User: The target is UDP-4-amino-4,6-dideoxy-N-acetyl-beta-L-altrosamine N-acetyltransferase, or possibly one domain of it: MIKQMHKNFSCRGNLICNFVNLGPKEKELVRQWRNHDEIKKCMYSQKDISRKEHSDFILNLKHDENNFYWLIKTKTGGYLGVIYLNQVNYVSRNAYLGIYADPYSELSGKGKLLMGCLKYVAFTKFHLHTLKLEVIKDNHRAIEFYRREGFGIEGELIDFSYKNGRWSNVIIMGLINRKRKAEWK

The starting design is a 64-residue minibinder: DYDPMAELLLRYPQLSQKLKKLQRKQKAAGGKDPGLAAAIKATKKKAKAVEKKIEKQAKKEDAQ

Where does it sit?

Advisor: Its two helices lie against the target's N-terminal loop, Met1 to Met5, and a patch that includes Glu65, Tyr90, Val91, Arg93, Lys125, Phe126 and His127. Its C-terminal end reaches the target's Lys181 and Lys185. All structures and effects here are computed, with no experiment to confirm them. Each round is compared with the template, the best design up to that point.

User: What does Met5→Leu do in the binder's first helix?

Advisor: The binder's Met5 rests against the target's His127. Leucine is expected to reduce affinity sharply, and the template stays. The variant has no reliable pose, so any reason is an inference: a branched side chain may not fit where slender, flexible methionine does.

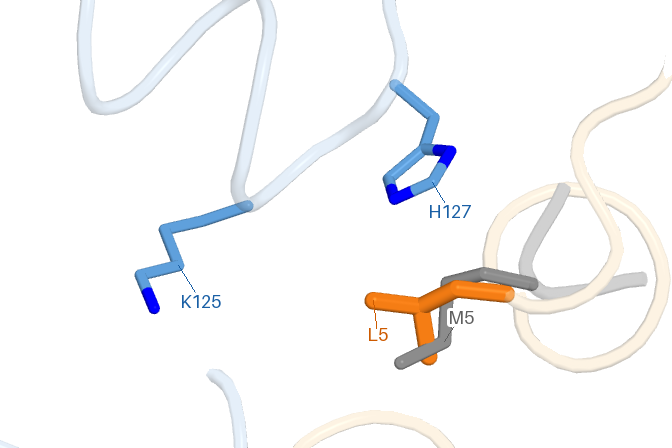
Met5→Leu laid onto the template's pose near the target's Lys125 and His127, with the old side chain gray, the new one orange and target residues blue. These views use one predicted model apiece and draw its polar contacts as dashes; the discussion ignores those that don't recur across predictions.

User: How about Ala58→Met + Glu61→Gln + Gln64→Leu?

Advisor: In the second helix, Ala58 touches the target's Gln4, while Glu61 hydrogen-bonds to His127 and holds Lys181 by a salt bridge and a backbone hydrogen bond. Gln64, in the tail, makes a backbone hydrogen bond with Lys185. The combination is inferior by the score and is dropped. Met58 adds contact with the target's Met5, but neutral Gln61 loses the salt bridge and Leu64 only grazes Lys185. The polar losses may outweigh the added packing, though no mutation is isolated.

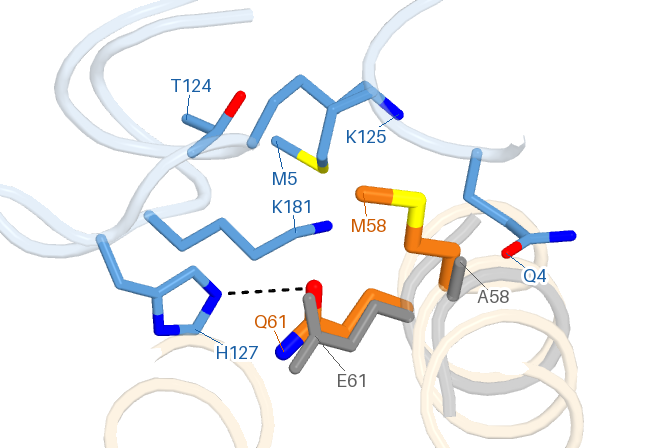
Glu61→Gln and Ala58→Met with the target's Gln4, Met5, Lys125, His127 and Lys181.

User: And Ile54→Asn?

Advisor: Ile54, in the second helix, leans on the target's Gln4. The change is predicted to be severely damaging, with no dependable pose, and is discarded. Asparagine probably cannot replace the hydrophobic surface, and it also suits a helix less well.

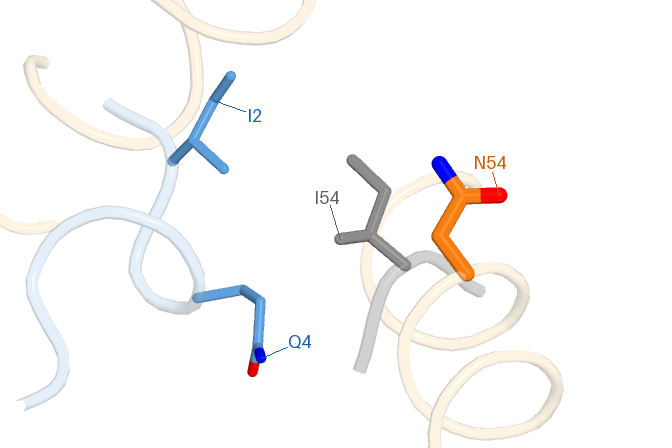
Ile54→Asn laid onto the template's pose beside the target's Ile2 and Gln4.

User: What happens with Asp3→His?

Advisor: Asp3, in the binder's opening loop, forms a salt bridge with the target's Arg93 and a hydrogen bond with His127. The modelled interaction gets weaker, so aspartate stays. His3 still touches His127 but makes neither bond, and Glu61 loses its salt bridge too. Although the binder's Asp1 gains a backbone hydrogen bond with Arg93, this spot seems to prefer a negative charge.

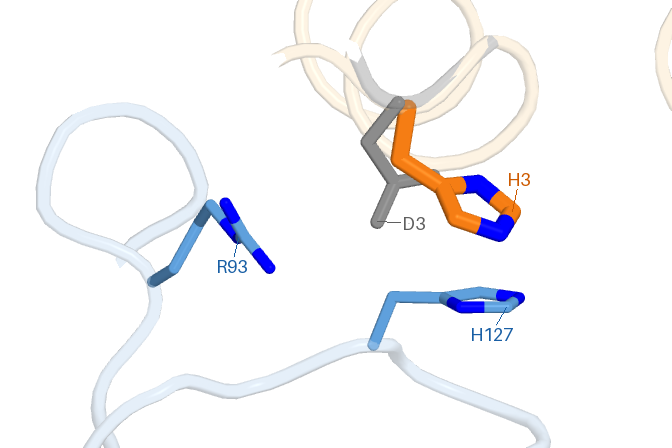
Asp3→His beside the target's Arg93 and His127.

User: What about Glu51→Asn?

Advisor: Glu51, in the second helix, only brushes the target's Met1, Ile2 and Lys3. Asparagine is expected to enhance affinity, and this becomes the template. Asn51 hydrogen-bonds to the backbone of Met1 and Lys3, and the binder's Glu55 gains a salt bridge with the target's Lys7. A short amide can both donate and accept hydrogen bonds, which likely suits exposed backbone better than a carboxylate does.

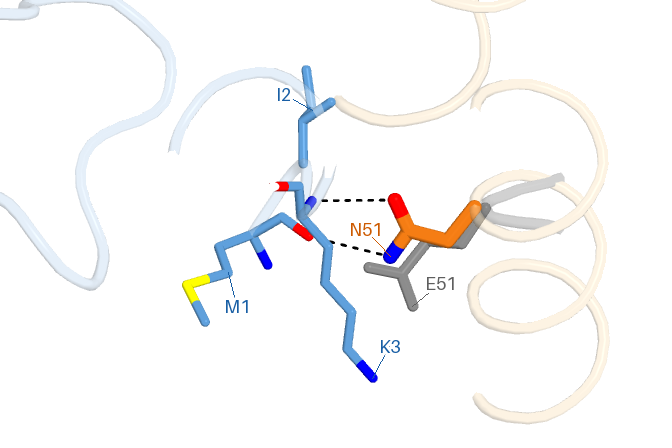
Glu51→Asn beside the target's Met1, Ile2 and Lys3.

User: Does Lys59→Glu matter?

Advisor: Lys59, in the second helix, has no lasting contact with the target. The charge reversal is predicted to be tolerated, with essentially no change, and is not adopted. Glu59 finds no partner either, which probably explains the indifference.

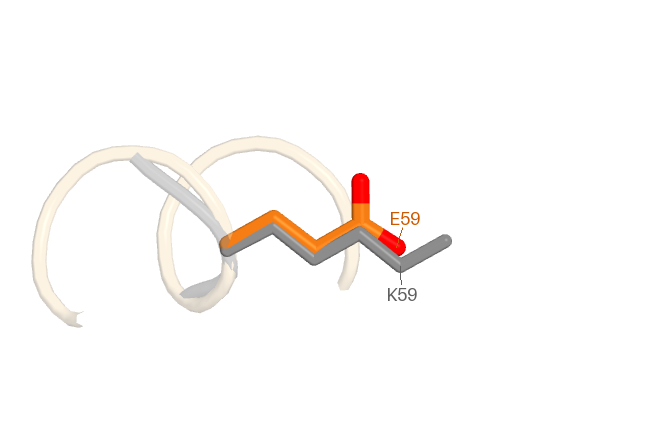
Lys59→Glu, with no target residue close enough to draw.

User: And Leu9→Gln?

Advisor: From the first helix, Leu9 nestles among the target's Ile2, Met5, Tyr90 and Phe126. By the score glutamine is inferior, so leucine stays. Gln9 gains a hydrogen bond to the backbone of Lys125 but loses Ile2, and the binder's Leu10 loses Val91. One hydrogen bond apparently does not pay for placing a polar group in hydrophobic surroundings.

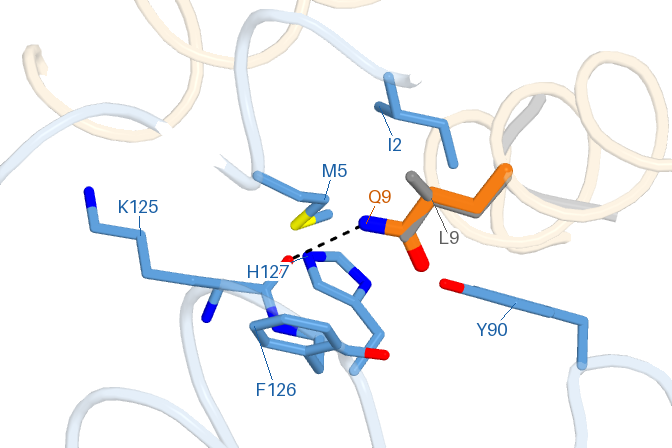
Leu9→Gln among the target's Ile2, Met5, Tyr90, Lys125, Phe126 and His127.

User: What comes of Ala6→Glu + Leu10→Phe + Glu61→Trp?

Advisor: In the first helix, Ala6 touches the target's Arg93, and Leu10 touches Tyr90 and Val91. Glu61 bonds to His127 and Lys181. Together the mutations are expected to reduce affinity greatly, and they are dropped. No trustworthy pose emerges. All three side chains grow, so crowding is plausible, but the blame cannot be divided.

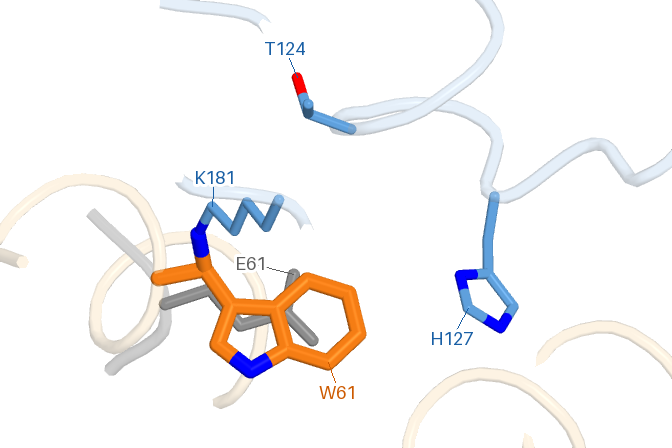
Glu61→Trp near the target's Thr124, His127 and Lys181.

User: How does Pro13→Val fare?

Advisor: Pro13, within the first helix, contacts the target's Ile2 and Tyr90. The modelled interaction gets stronger, and valine enters the template. Val13 keeps Tyr90 and exchanges Ile2 for Glu65, while the binder's Asp3 gains packing against Arg93. Valine restores the backbone NH that proline lacks, which may let the helix settle better.

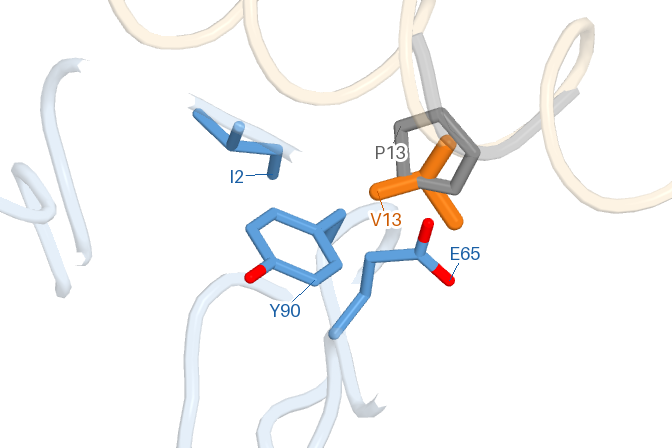
Pro13→Val with the target's Ile2, Glu65 and Tyr90.

User: And Gln64→Asn?

Advisor: The binder's terminal Gln64 makes a backbone hydrogen bond with the target's Lys185. Asparagine is predicted to be tolerated, neither helping nor hurting, and the template is unchanged. Asn64 scarcely reaches Lys185, suggesting that this bond contributes little.

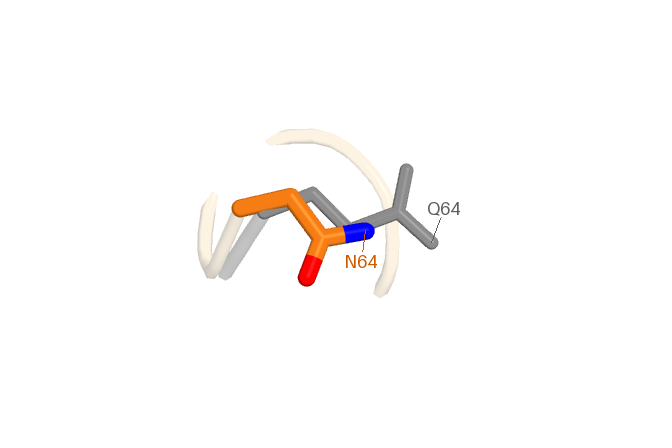
Gln64→Asn, with no target residue near enough to show.

User: What about Tyr12→Phe + Lys46→Glu + Lys48→Glu?

Advisor: Tyr12, in the first helix, lies against the target's Met1 and Ile2 and hydrogen-bonds to the Met1 backbone. Neither lysine, both in the second helix, makes a stable contact. The set is predicted to be advantageous, and all three join the template. Phe12 packs against the target's Met1, Lys3 and Met5, Glu48 reaches Met1, and Glu46 stays clear. The binder's Asn51 trades its hydrogen bonds to Met1 and Lys3 for one to the Ile2 backbone. The target's N-terminal loop may fit better this way, but no single mutation can take the credit.

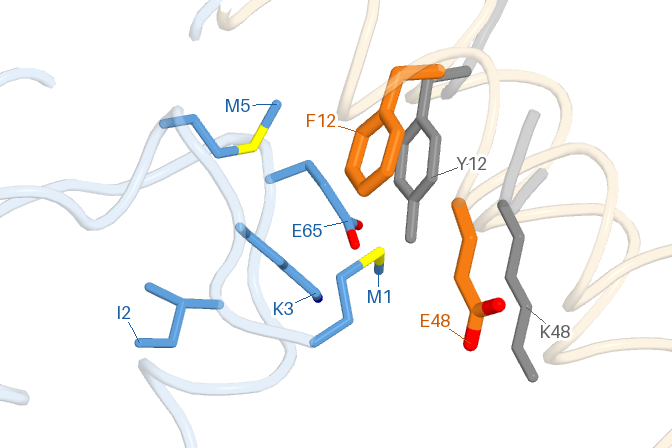
Tyr12→Phe and Lys48→Glu with the target's Met1, Ile2, Lys3, Met5 and Glu65.

User: What does Leu10→Tyr do?

Advisor: In this template, Leu10 touches just the target's Tyr90. The modelled interaction gets much weaker, and leucine remains. Tyr10 reaches Val91 as well, but the binder's Phe12 shifts from the target's Lys3 and Met5 to Ile2, and Ser16 loses its packing on Glu65. The ring may be nudging the helix out of place.

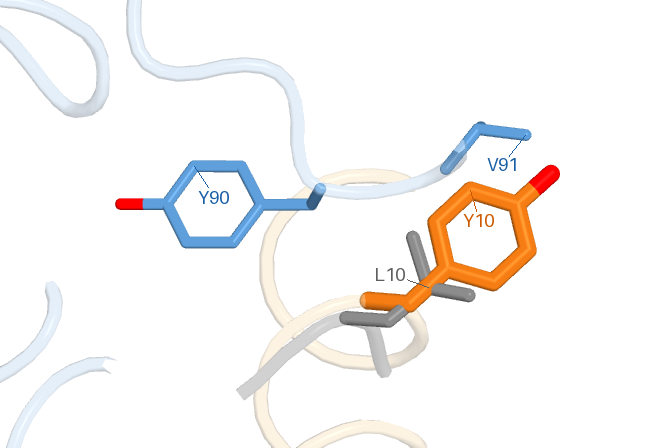
Leu10→Tyr beside the target's Tyr90 and Val91.

User: And Leu10→Phe alone?

Advisor: It replaces the same leucine beside the target's Tyr90. This is inferior by the score, though less drastically than tyrosine, and is not kept. Phe10 also reaches Val91, with the same shifts at the binder's Phe12 and Ser16. Aromatic bulk is the likely shared problem; the contacts do not explain the hydroxyl's extra cost.

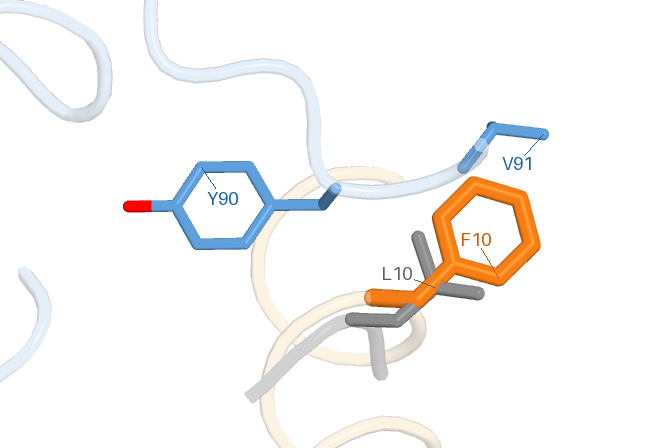
Leu10→Phe beside the target's Tyr90 and Val91.

User: How about Met5→Leu + Glu48→Lys + Glu55→Asp?

Advisor: The binder's Met5, Glu48 and Glu55 touch the target's His127, Met1 and Gln4, respectively. This is predicted to be highly damaging and is set aside. Leu5 still meets His127, but Lys48 loses Met1, the shorter Asp55 hardly reaches Gln4, and the binder's Asn51 loses packing on Met1 and Lys3. Leucine was costly by itself earlier, so it may explain much of this, perhaps along with a looser hold on the N-terminal loop.

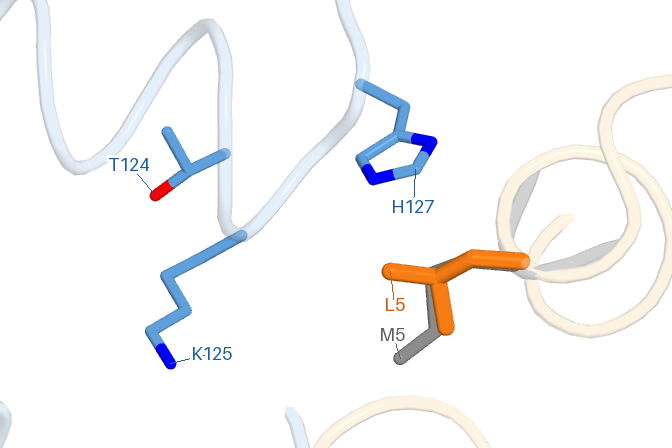
Met5→Leu near the target's Thr124, Lys125 and His127.

User: What of Phe12→Tyr + Glu48→Lys + Asn51→Glu?

Advisor: Phe12 covers the target's Met1, Lys3 and Met5, and Glu48 touches Met1. Asn51 contacts Met1 and Lys3 and hydrogen-bonds to the backbone of Ile2 and Gln4. Restoring these starting residues is expected to reduce affinity, so the template stands. Tyr12 regains its hydrogen bond but touches only Met1, Lys48 disengages, and Glu51 makes no backbone bonds. That fits the earlier gain from Asn51, though the three effects are not separated here.

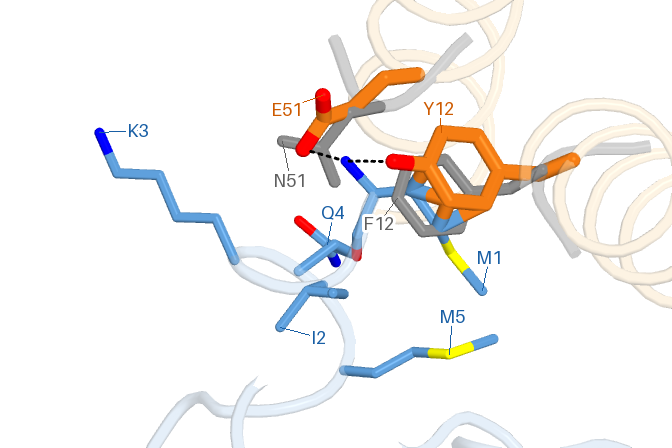
Asn51→Glu and Phe12→Tyr along the target's Met1 to Met5.

User: And Glu55→Pro?

Advisor: Glu55 sits against the target's Gln4. Proline is far inferior by the score, yields no convincing pose and is discarded. It probably distorts the second helix next to the binder's Asn51 and Ile54.

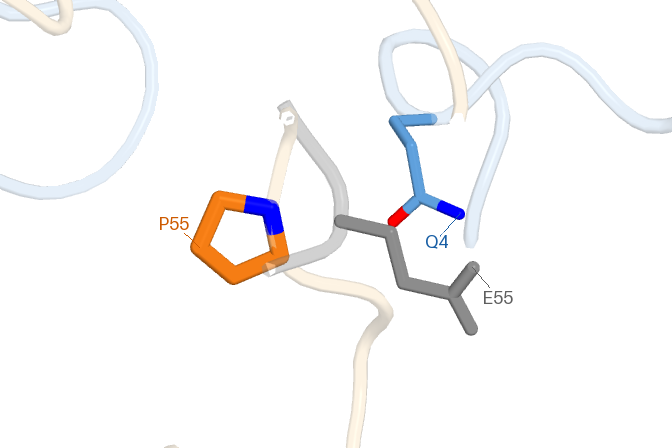
Glu55→Pro laid onto the template's pose beside the target's Gln4.

User: Which design is best overall?

Advisor: The one carrying Tyr12→Phe + Pro13→Val + Lys46→Glu + Lys48→Glu + Glu51→Asn. It is far superior to the start by the score, and its interface is predicted with confidence: DYDPMAELLLRFVQLSQKLKKLQRKQKAAGGKDPGLAAAIKATKKEAEAVNKKIEKQAKKEDAQ

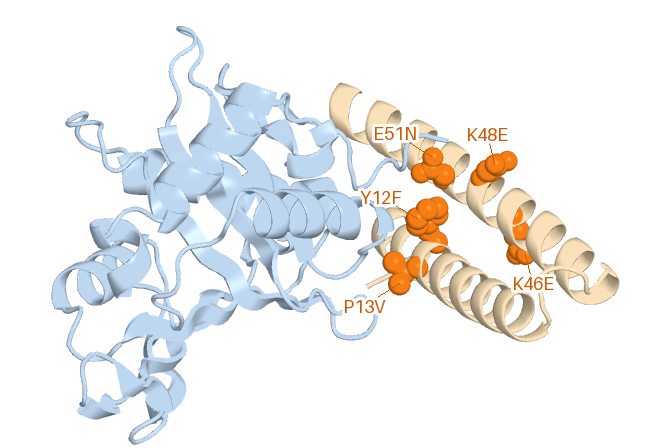
The whole final complex, with the target pale blue, the binder pale orange and side chains that differ from the start as orange spheres.

User: So what does this target want from a binder?

Advisor: The predictions favor a close hold on the target's N-terminal loop: a short amide at binder position 51 to bond with its backbone, and hydrophobic Ile54 and helix-friendly Glu55 against Gln4. Phe12 and Glu48 also pack on this loop, though their benefit appears only within a group.

Around the target's Tyr90 and Phe126, they favor moderately sized aliphatic side chains, the binder's Leu9, Leu10 and Val13. His127 is best met by the binder's Met5, and Arg93 by an acid at position 3. The binder's Ser16, Gln17 and Lys20 bond to the target's Glu65, and Asp62 to Lys125, but these are not varied, and Glu61, which bonds to His127, changes only alongside other residues.

The predictions disfavor leucine at binder position 5, histidine at 3, polar amides at 9 and 54, aromatic rings at 10, and proline at 13 or 55. Positions 59 and 64 appear to have latitude.